A leucine on one helix of the ribonuclease VapC20, from Planctomycetota, offers a hydrophobic knob for a binder to close around. Nearby lie a loop with accessible backbone and several arginines. Here a 92-residue helical minibinder meets that site, and each mutant is built on the best design so far. Every structure and outcome is computed, so even plausible effects remain unmeasured predictions.

Target sequence: MKCVFADTSYYIALVNPDDCAHDKAARWLLGQTGRVKTTEYVLLEVGNSLSKVIDKPAFARLIDRIGTDPATEVIPASLDLFDAGCRLHRKRLDKDWSLTDCISFVVMRREGLKEALTADKHFEQAGFTKLL

Starting binder: MLKELIEEVFEELEELRKDFPTAKILYEVFKEFRDEAEKDPELAFKYIKEIKEELLEVLDKEGMDVRWVQLGFLLRKAVFLFEEEKKKKKKK

In silico complex, binder last:
Amino acid sequence: MKCVFADTSYYIALVNPDDCAHDKAARWLLGQTGRVKTTEYVLLEVGNSLSKVIDKPAFARLIDRIGTDPATEVIPASLDLFDAGCRLHRKRLDKDWSLTDCISFVVMRREGLKEALTADKHFEQAGFTKLL
Amino acid sequence: MLKELIEEVFEELEELRKDFPTAKILYEVFKEFRDEAEKDPELAFKYIKEIKEELLEVLDKEGMDVRWVQLGFLLRKAVFLFEEEKKKKKKK
């Protein structure tokens, strides 16, 4: 089975029906049975984005579903990943890549992942295929 | 594990049927075969795939409410677990 990376914008799109990528994200979720990899840094970003009282139940439900999904691997935060992400971020001062994106690119390169569930053009700039 | 997963699918359909005619139809179909599906993994997998196909058609016609996403996670989990179980049986 193919494995893809899941970015912050995928999870935000899933929980927000007004997101322009909502239908694409939902179609991927329903239509694909492949494995997904993400990181605690991505989930931290998602959680921070869903910080208003009205949004907290949506994050709680999302994290429960991710935590019980055997097809999704959440790579833990680590000093190694943080340092590698910071090195990439510093190396590419010419790019608008967030630190979270840089960590995600490090993970994707290390794991040999080529496709990402993301609406973020930065993934294409880094040489990956956007699925949303 | 199978029984619990079927119950979760049923619960999500029960919530959705309050607001969505398509979910009401899916709920009634699933309710009719629920007891048999709990005892027969192949039958359960067949119905789960049928629900998934119907939900994709709902997306095409109506767009997707966030509550359908919860069912989507469960259907994906069910297909994954069923396929993993088949691999274990073949390796015996």

That knob is target Leu30, and the binder's third helix packs against it. The fourth helix runs from target Leu14 and Val15 to Pro70, while the first supplies glutamates to target Arg65. All mutations are in the binder.

In this run, L56I+R76E+F80L+E84L appears to compromise predicted binding severely. The mutant has no reliable pose, so only the old contacts offer clues. Binder Arg76 hydrogen-bonds to the backbone of target Gln32 and Gly34 and pairs with Asp69, which a glutamate might repel. The other mutations disturb contacts with target Leu30, Arg35 and Pro70, so blame is hard to assign.

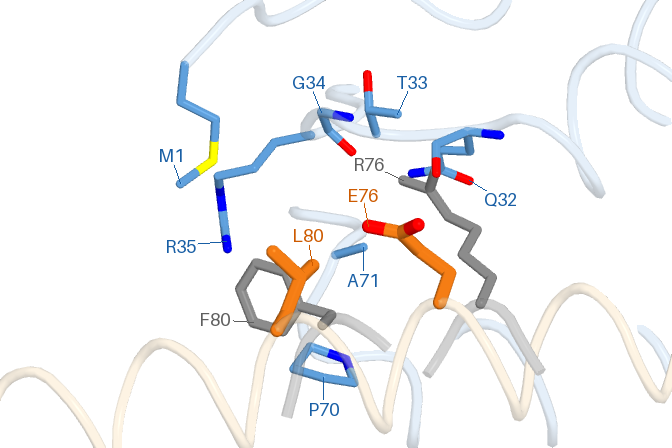
R76E and F80L near target Gln32, Gly34, Arg35 and Pro70, with old side chains gray, new ones orange and target residues blue. In every panel, a dashed line is a polar contact in that particular model; a bond that most other predictions lack is treated as absent in the text.

Where F73M+R76Y is made, predicted affinity plunges, and the binder's placement becomes uncertain. Binder Phe73 normally lies against target Leu14, Leu29, Leu62 and Arg65. Methionine keeps that position greasy, whereas tyrosine at 76 gives up arginine's charge and flexible reach, perhaps the greater loss.

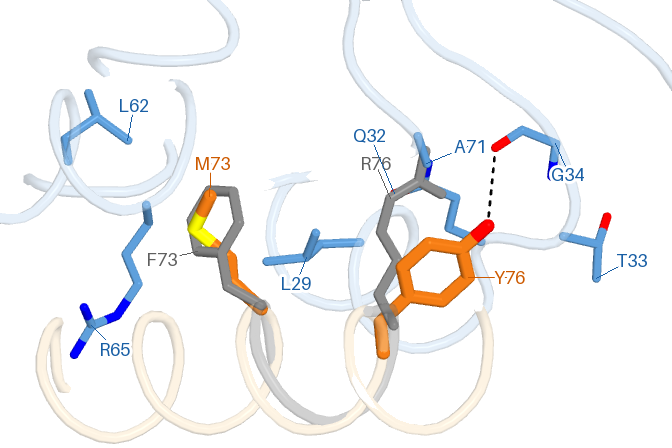
R76Y and F73M with target Leu29, Gln32, Gly34 and Leu62.

If I had to sum up the prediction for L75V+E84Y in a word, it'd be neutral. Binder position 75 only grazes target Leu30 either way. Tyr84 gives up the salt bridge to target Arg35, suggesting that this pair is dispensable.

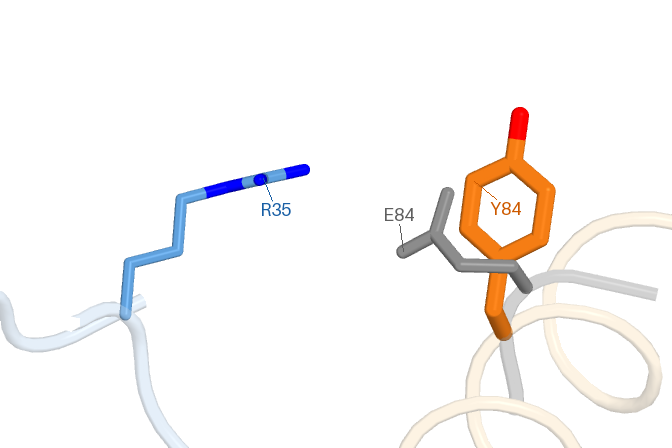
E84Y beside target Arg35.

Relative to the best design so far, V69I+R76H greatly weakens the predicted association, leaving no trustworthy complex. Isoleucine adds only a little bulk where binder Val69 meets target Leu14. Histidine is shorter than arginine and mostly uncharged, so it may fall short of the target's loop backbone.

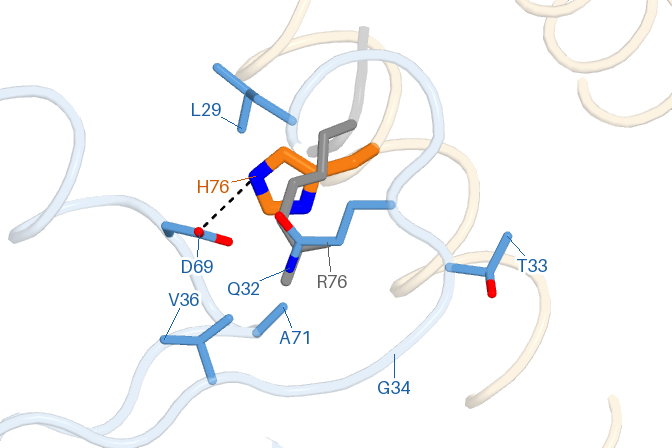
R76H among target Gln32, Thr33, Gly34 and Asp69.

Q70R+E84Y appears to do serious damage to computed binding, and the pose is unresolved. Since E84Y was tolerated earlier, suspicion falls on Q70R. Binder Gln70 rests on target Arg61 and hydrogen-bonds to Arg65, likely an unwelcoming place for another positive charge.

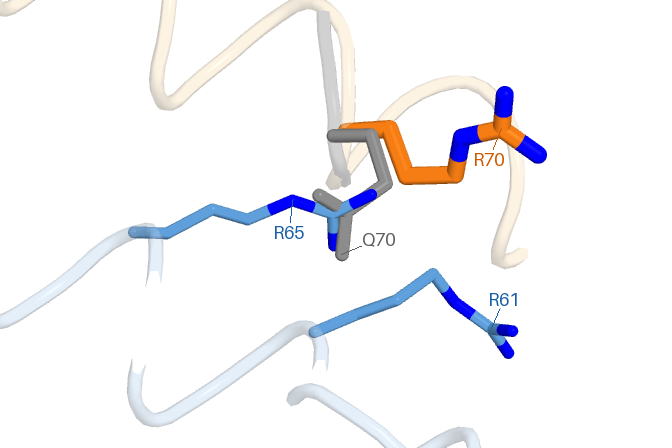
Q70R next to target Arg61 and Arg65.

With E8I+E12V+L75M+L81R, expected affinity drops, and no dependable pose emerges. Binder Glu8 and Glu12 both form salt bridges with target Arg65, which hydrophobic replacements cannot do. Arg81 also puts a charge where leucine met target Pro70, so either change could contribute.

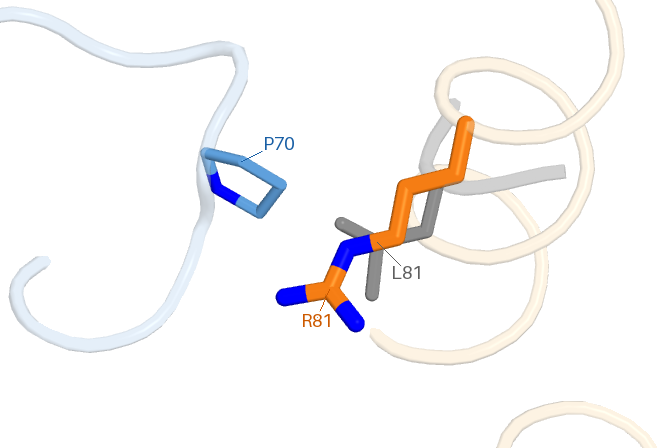
L81R beside target Pro70.

My word for K52R+L81V+K87E, as modelled, is neutral. Binder Lys52 leans on target Leu30, while arginine hydrogen-bonds to its backbone instead. Val81 only brushes target Pro70, and position 87 has no lasting contact before or after. A small gain and a small loss may cancel.

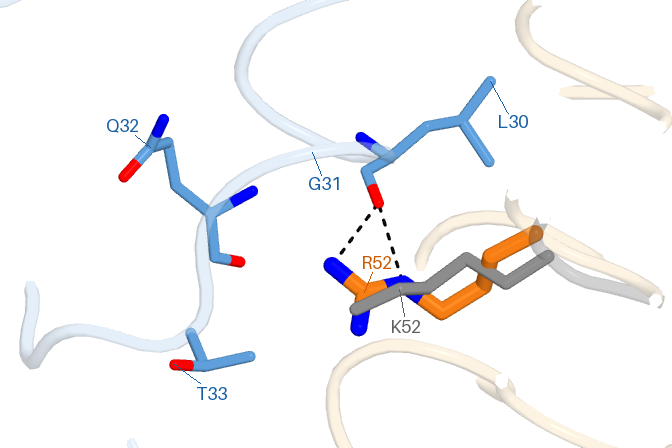
K52R by target Leu30, Gly31, Gln32 and Thr33.

Against the best design so far, D60W+R76L weakens the predicted association, and the docking is uncertain. Tryptophan cannot keep binder Asp60's salt bridge to target Arg27, and leucine's side chain cannot hydrogen-bond to the target's loop.

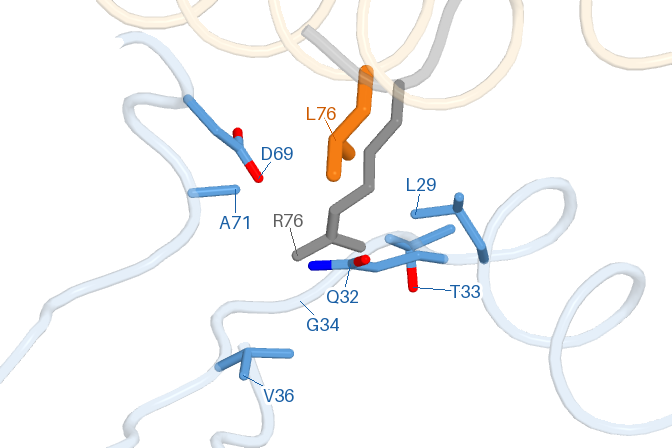
R76L among target Leu29, Gln32, Gly34 and Asp69.

D60Q+V69I appears to be neutral for computed binding. Binder Gln60 loses the salt bridge and hardly reaches target Arg27, while Ile69 keeps target Leu14 and adds Leu29. That tolerance points toward the Arg76 replacements as the trouble in the earlier mutants at these positions.

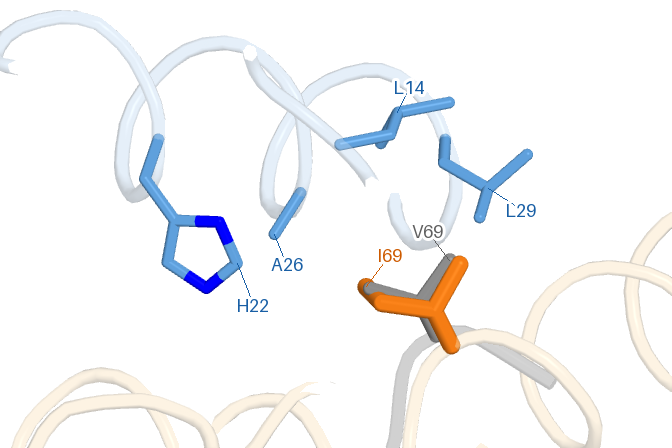
V69I with target Leu14, His22, Ala26 and Leu29.

Where M64L+R76H+F80Y is made, predicted affinity falls steeply, with no credible pose. Binder Met64 normally covers target Ala26 and Leu30, and Phe80 lies over target Arg35, Pro70 and Ala71. Their replacements are conservative, so losing Arg76 is again my main suspect.

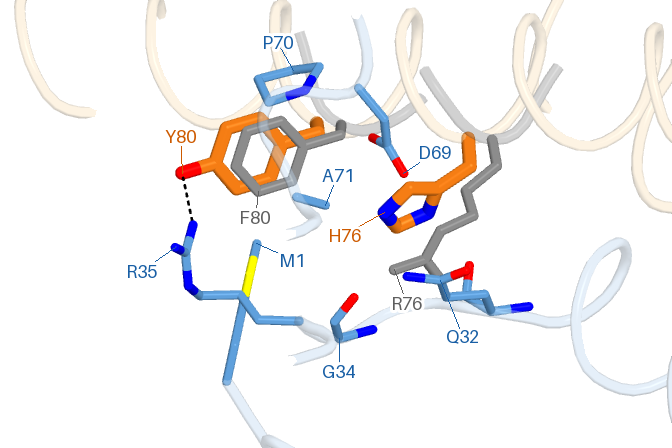
R76H and F80Y near target Gln32, Gly34, Arg35 and Pro70.

Summed up in a word, the forecast for L59I+K77E+F80L is worse. The placement is too doubtful to inspect, but binder Leu59 changes shape against target Ala26 and Arg27, and Leu80 offers less surface than a ring. Glu77 may also sit uncomfortably close to target Asp69.

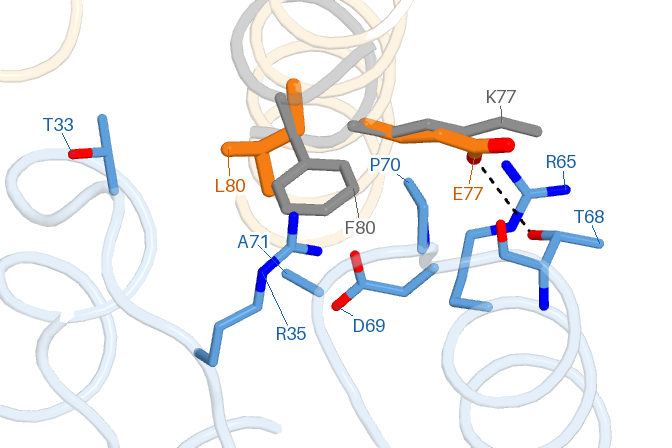
F80L and K77E near target Arg35, Asp69, Pro70 and Ala71.

Compared with the best design so far, M64L+L74F loosens the predicted association and leaves the pose in doubt. A branched leucine may fit poorly where binder Met64 meets target Ala26 and Leu30, or phenylalanine may crowd target Arg65. The old contacts cannot settle which.

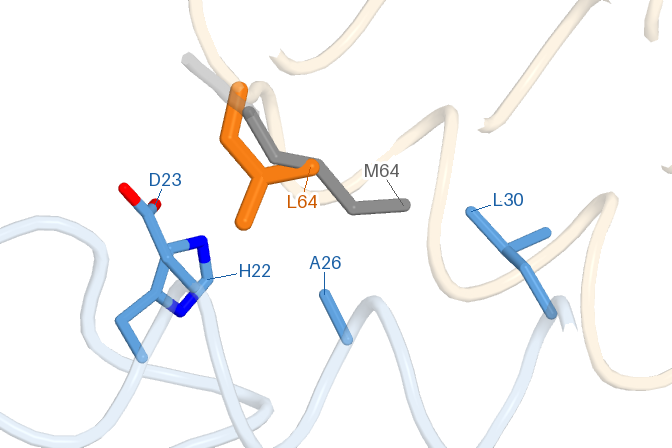
M64L by target His22, Asp23, Ala26 and Leu30.

K52R+F73M appears to boost computed binding, making this the best design so far. Binder Arg52 now hydrogen-bonds to the backbone of target Leu29, Leu30 and Gln32. Met73 gives up target Leu14 but keeps Leu29, Leu62 and Arg65, and binder Arg76 gains packing on target Leu29 and Thr33. K52R appeared earlier in a neutral mutant, so the pair may work together, perhaps because flexible methionine lets the binder settle closer to the loop.

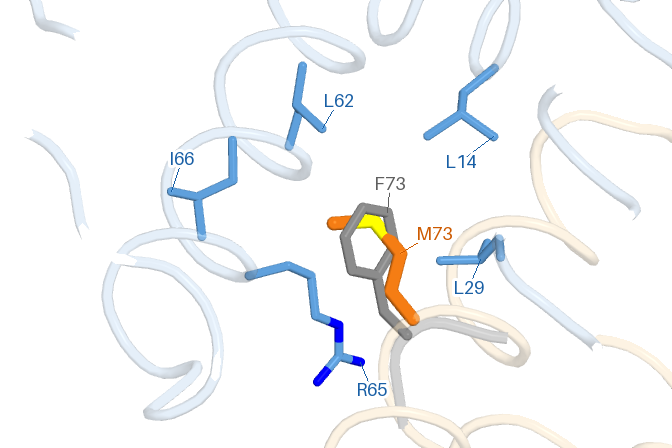
F73M among target Leu14, Leu29, Leu62, Arg65 and Ile66.

Once E8M+L55V is added to that design, predicted affinity tumbles and the pose becomes unreliable. Methionine cannot keep binder Glu8's salt bridge with target Arg65. Valine is shorter than binder Leu55 and less comfortable in a helix, so it may leave a gap at target Leu30.

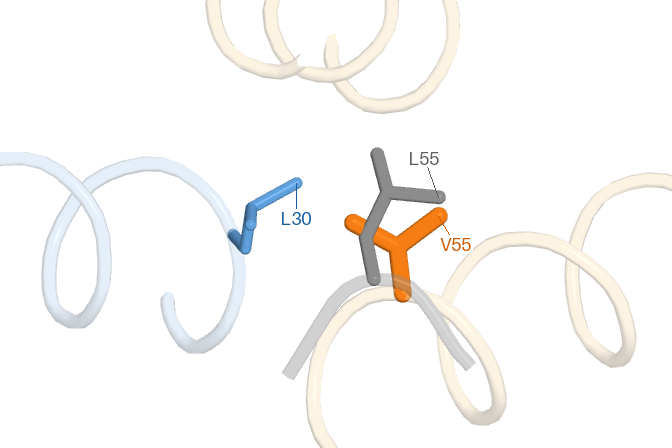
L55V beside target Leu30.

For R52T+L55S+K77G+K87P, my summary of the prediction is much worse. No convincing complex forms. Short, polar side chains at binder positions 52 and 55 probably abandon target Leu30, and glycine strips away Lys77's contacts with target Thr68, Asp69 and Pro70. Glycine and proline could also unsettle the fourth helix.

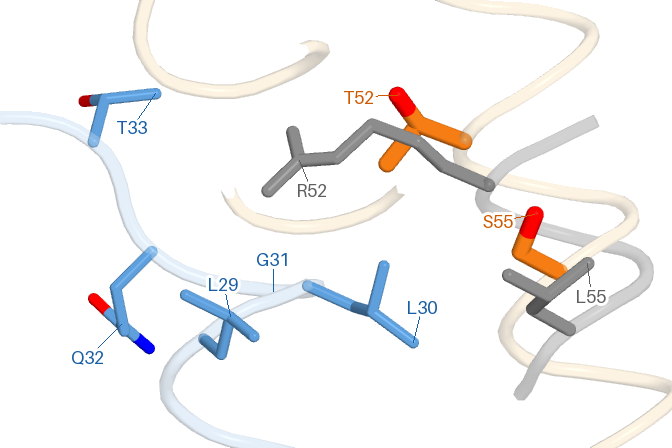
R52T and L55S near target Leu29, Leu30 and Gln32.

Relative to the best design so far, R52K+L59I+L81Q+K87R weakens the predicted association. Binder Lys52 keeps the hydrogen bond to target Leu30 but loses those to Leu29 and Gln32, suggesting that charge alone cannot replace arginine's broad tip. Ile59 also pulls away from target Asp23 and Ala26. Binder Gln81 still meets target Pro70, and Arg87 holds nothing steadily.

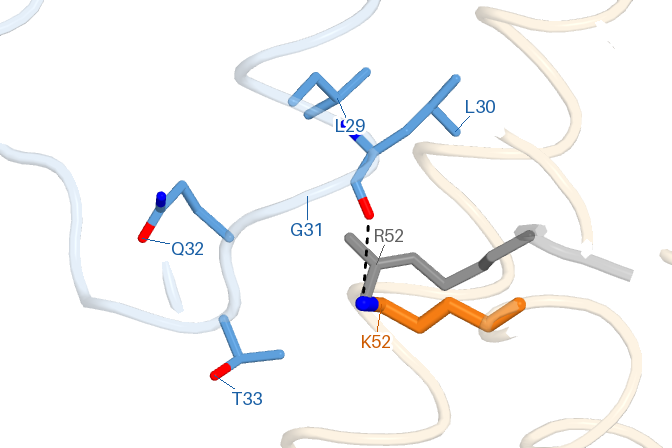
R52K by target Leu29, Leu30, Gly31 and Gln32.

R52M+R76H appears to undermine modelled binding badly, with no settled pose. It removes both binder arginines that grip the target's backbone from Leu29 to Gly34, and neither replacement is likely to reproduce those hydrogen bonds.

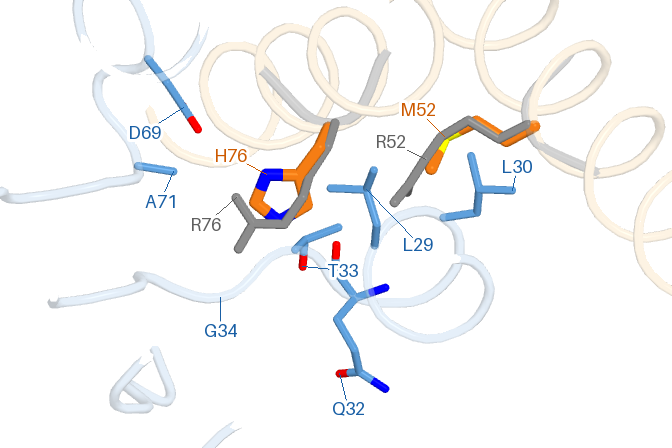
R76H and R52M near target Leu29, Leu30, Gln32 and Gly34.

Where L56M+Q70F+K77S is made, predicted affinity climbs, and all three mutations carry forward. Binder Phe70 trades glutamine's hydrogen bond for packing on target Ala58 and Leu62, while keeping Arg61. A ring plausibly suits this patch because arginine stems are hydrophobic too. Binder Met56 spans target Arg27 and Leu30, and Ser77 hydrogen-bonds to target Asp69, though Lys77's hold on Thr68 is gone. The credit cannot be divided.

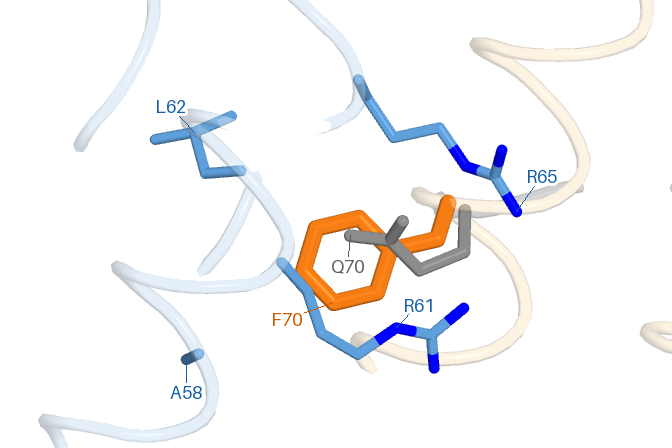
Q70F with target Ala58, Arg61, Leu62 and Arg65.

In a word, the prediction for G72A+V79A+F80Y+L81V is better, and these mutations are kept too. Binder Ala72 packs against target Leu29 and Leu30, which glycine only skimmed, and may steady the helix. Tyr80 preserves the ring's packing and adds a hydrogen bond to target Arg35, as binder Glu84's salt bridge disappears. Val81 restores contact with target Pro70, while Ala79 retreats from target Thr33. No single mutation is isolated.

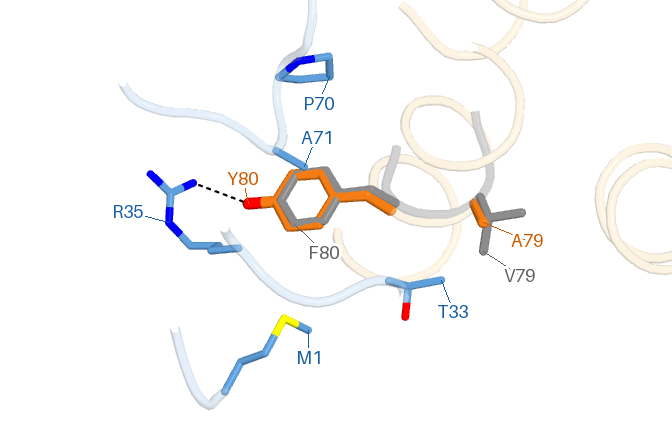
F80Y and V79A near target Thr33, Arg35, Pro70 and Ala71.

That mutant is the best overall, with a confidently modelled interface and far better predicted binding than the start. It carries K52R+L56M+Q70F+G72A+F73M+K77S+V79A+F80Y+L81V.

Final binder: MLKELIEEVFEELEELRKDFPTAKILYEVFKEFRDEAEKDPELAFKYIKEIREELMEVLDKEGMDVRWVFLAMLLRSAAYVFEEEKKKKKKK

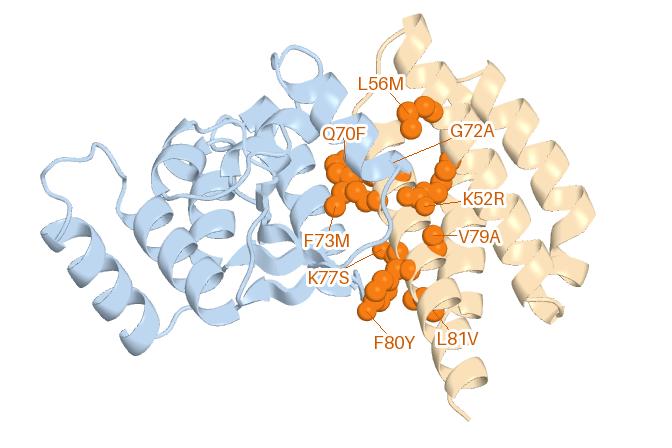
The final complex, with the target pale blue, the binder pale orange and side chains changed from the start as orange spheres.

The predictions favor a binder that covers the target's hydrophobic patches and hydrogen-bonds to the backbone beside them. Arginines at binder positions 52 and 76 grip the stretch from target Leu29 to Gly34. Every mutant lacking Arg76 fares worse, although each has other changes too.

Around target Leu30, the favored set is binder Leu55, Met56, Met64 and a small Ala72, with Leu59 on neighboring Ala26 and Arg27. The patch at target Leu62 suits binder Phe70 and Met73. Farther along, binder Ser77 meets target Asp69, and Tyr80 offers target Pro70 a ring and Arg35 a hydroxyl.

The predictions also favor keeping binder Glu8 and Glu12 opposite target Arg65 and Arg61, while the salt bridges from binder Asp60 and Glu84 look negotiable. They argue against a positive charge at binder position 70, shorter side chains at 55, isoleucine at 59, leucine at 64 or 80, and above all giving up Arg76.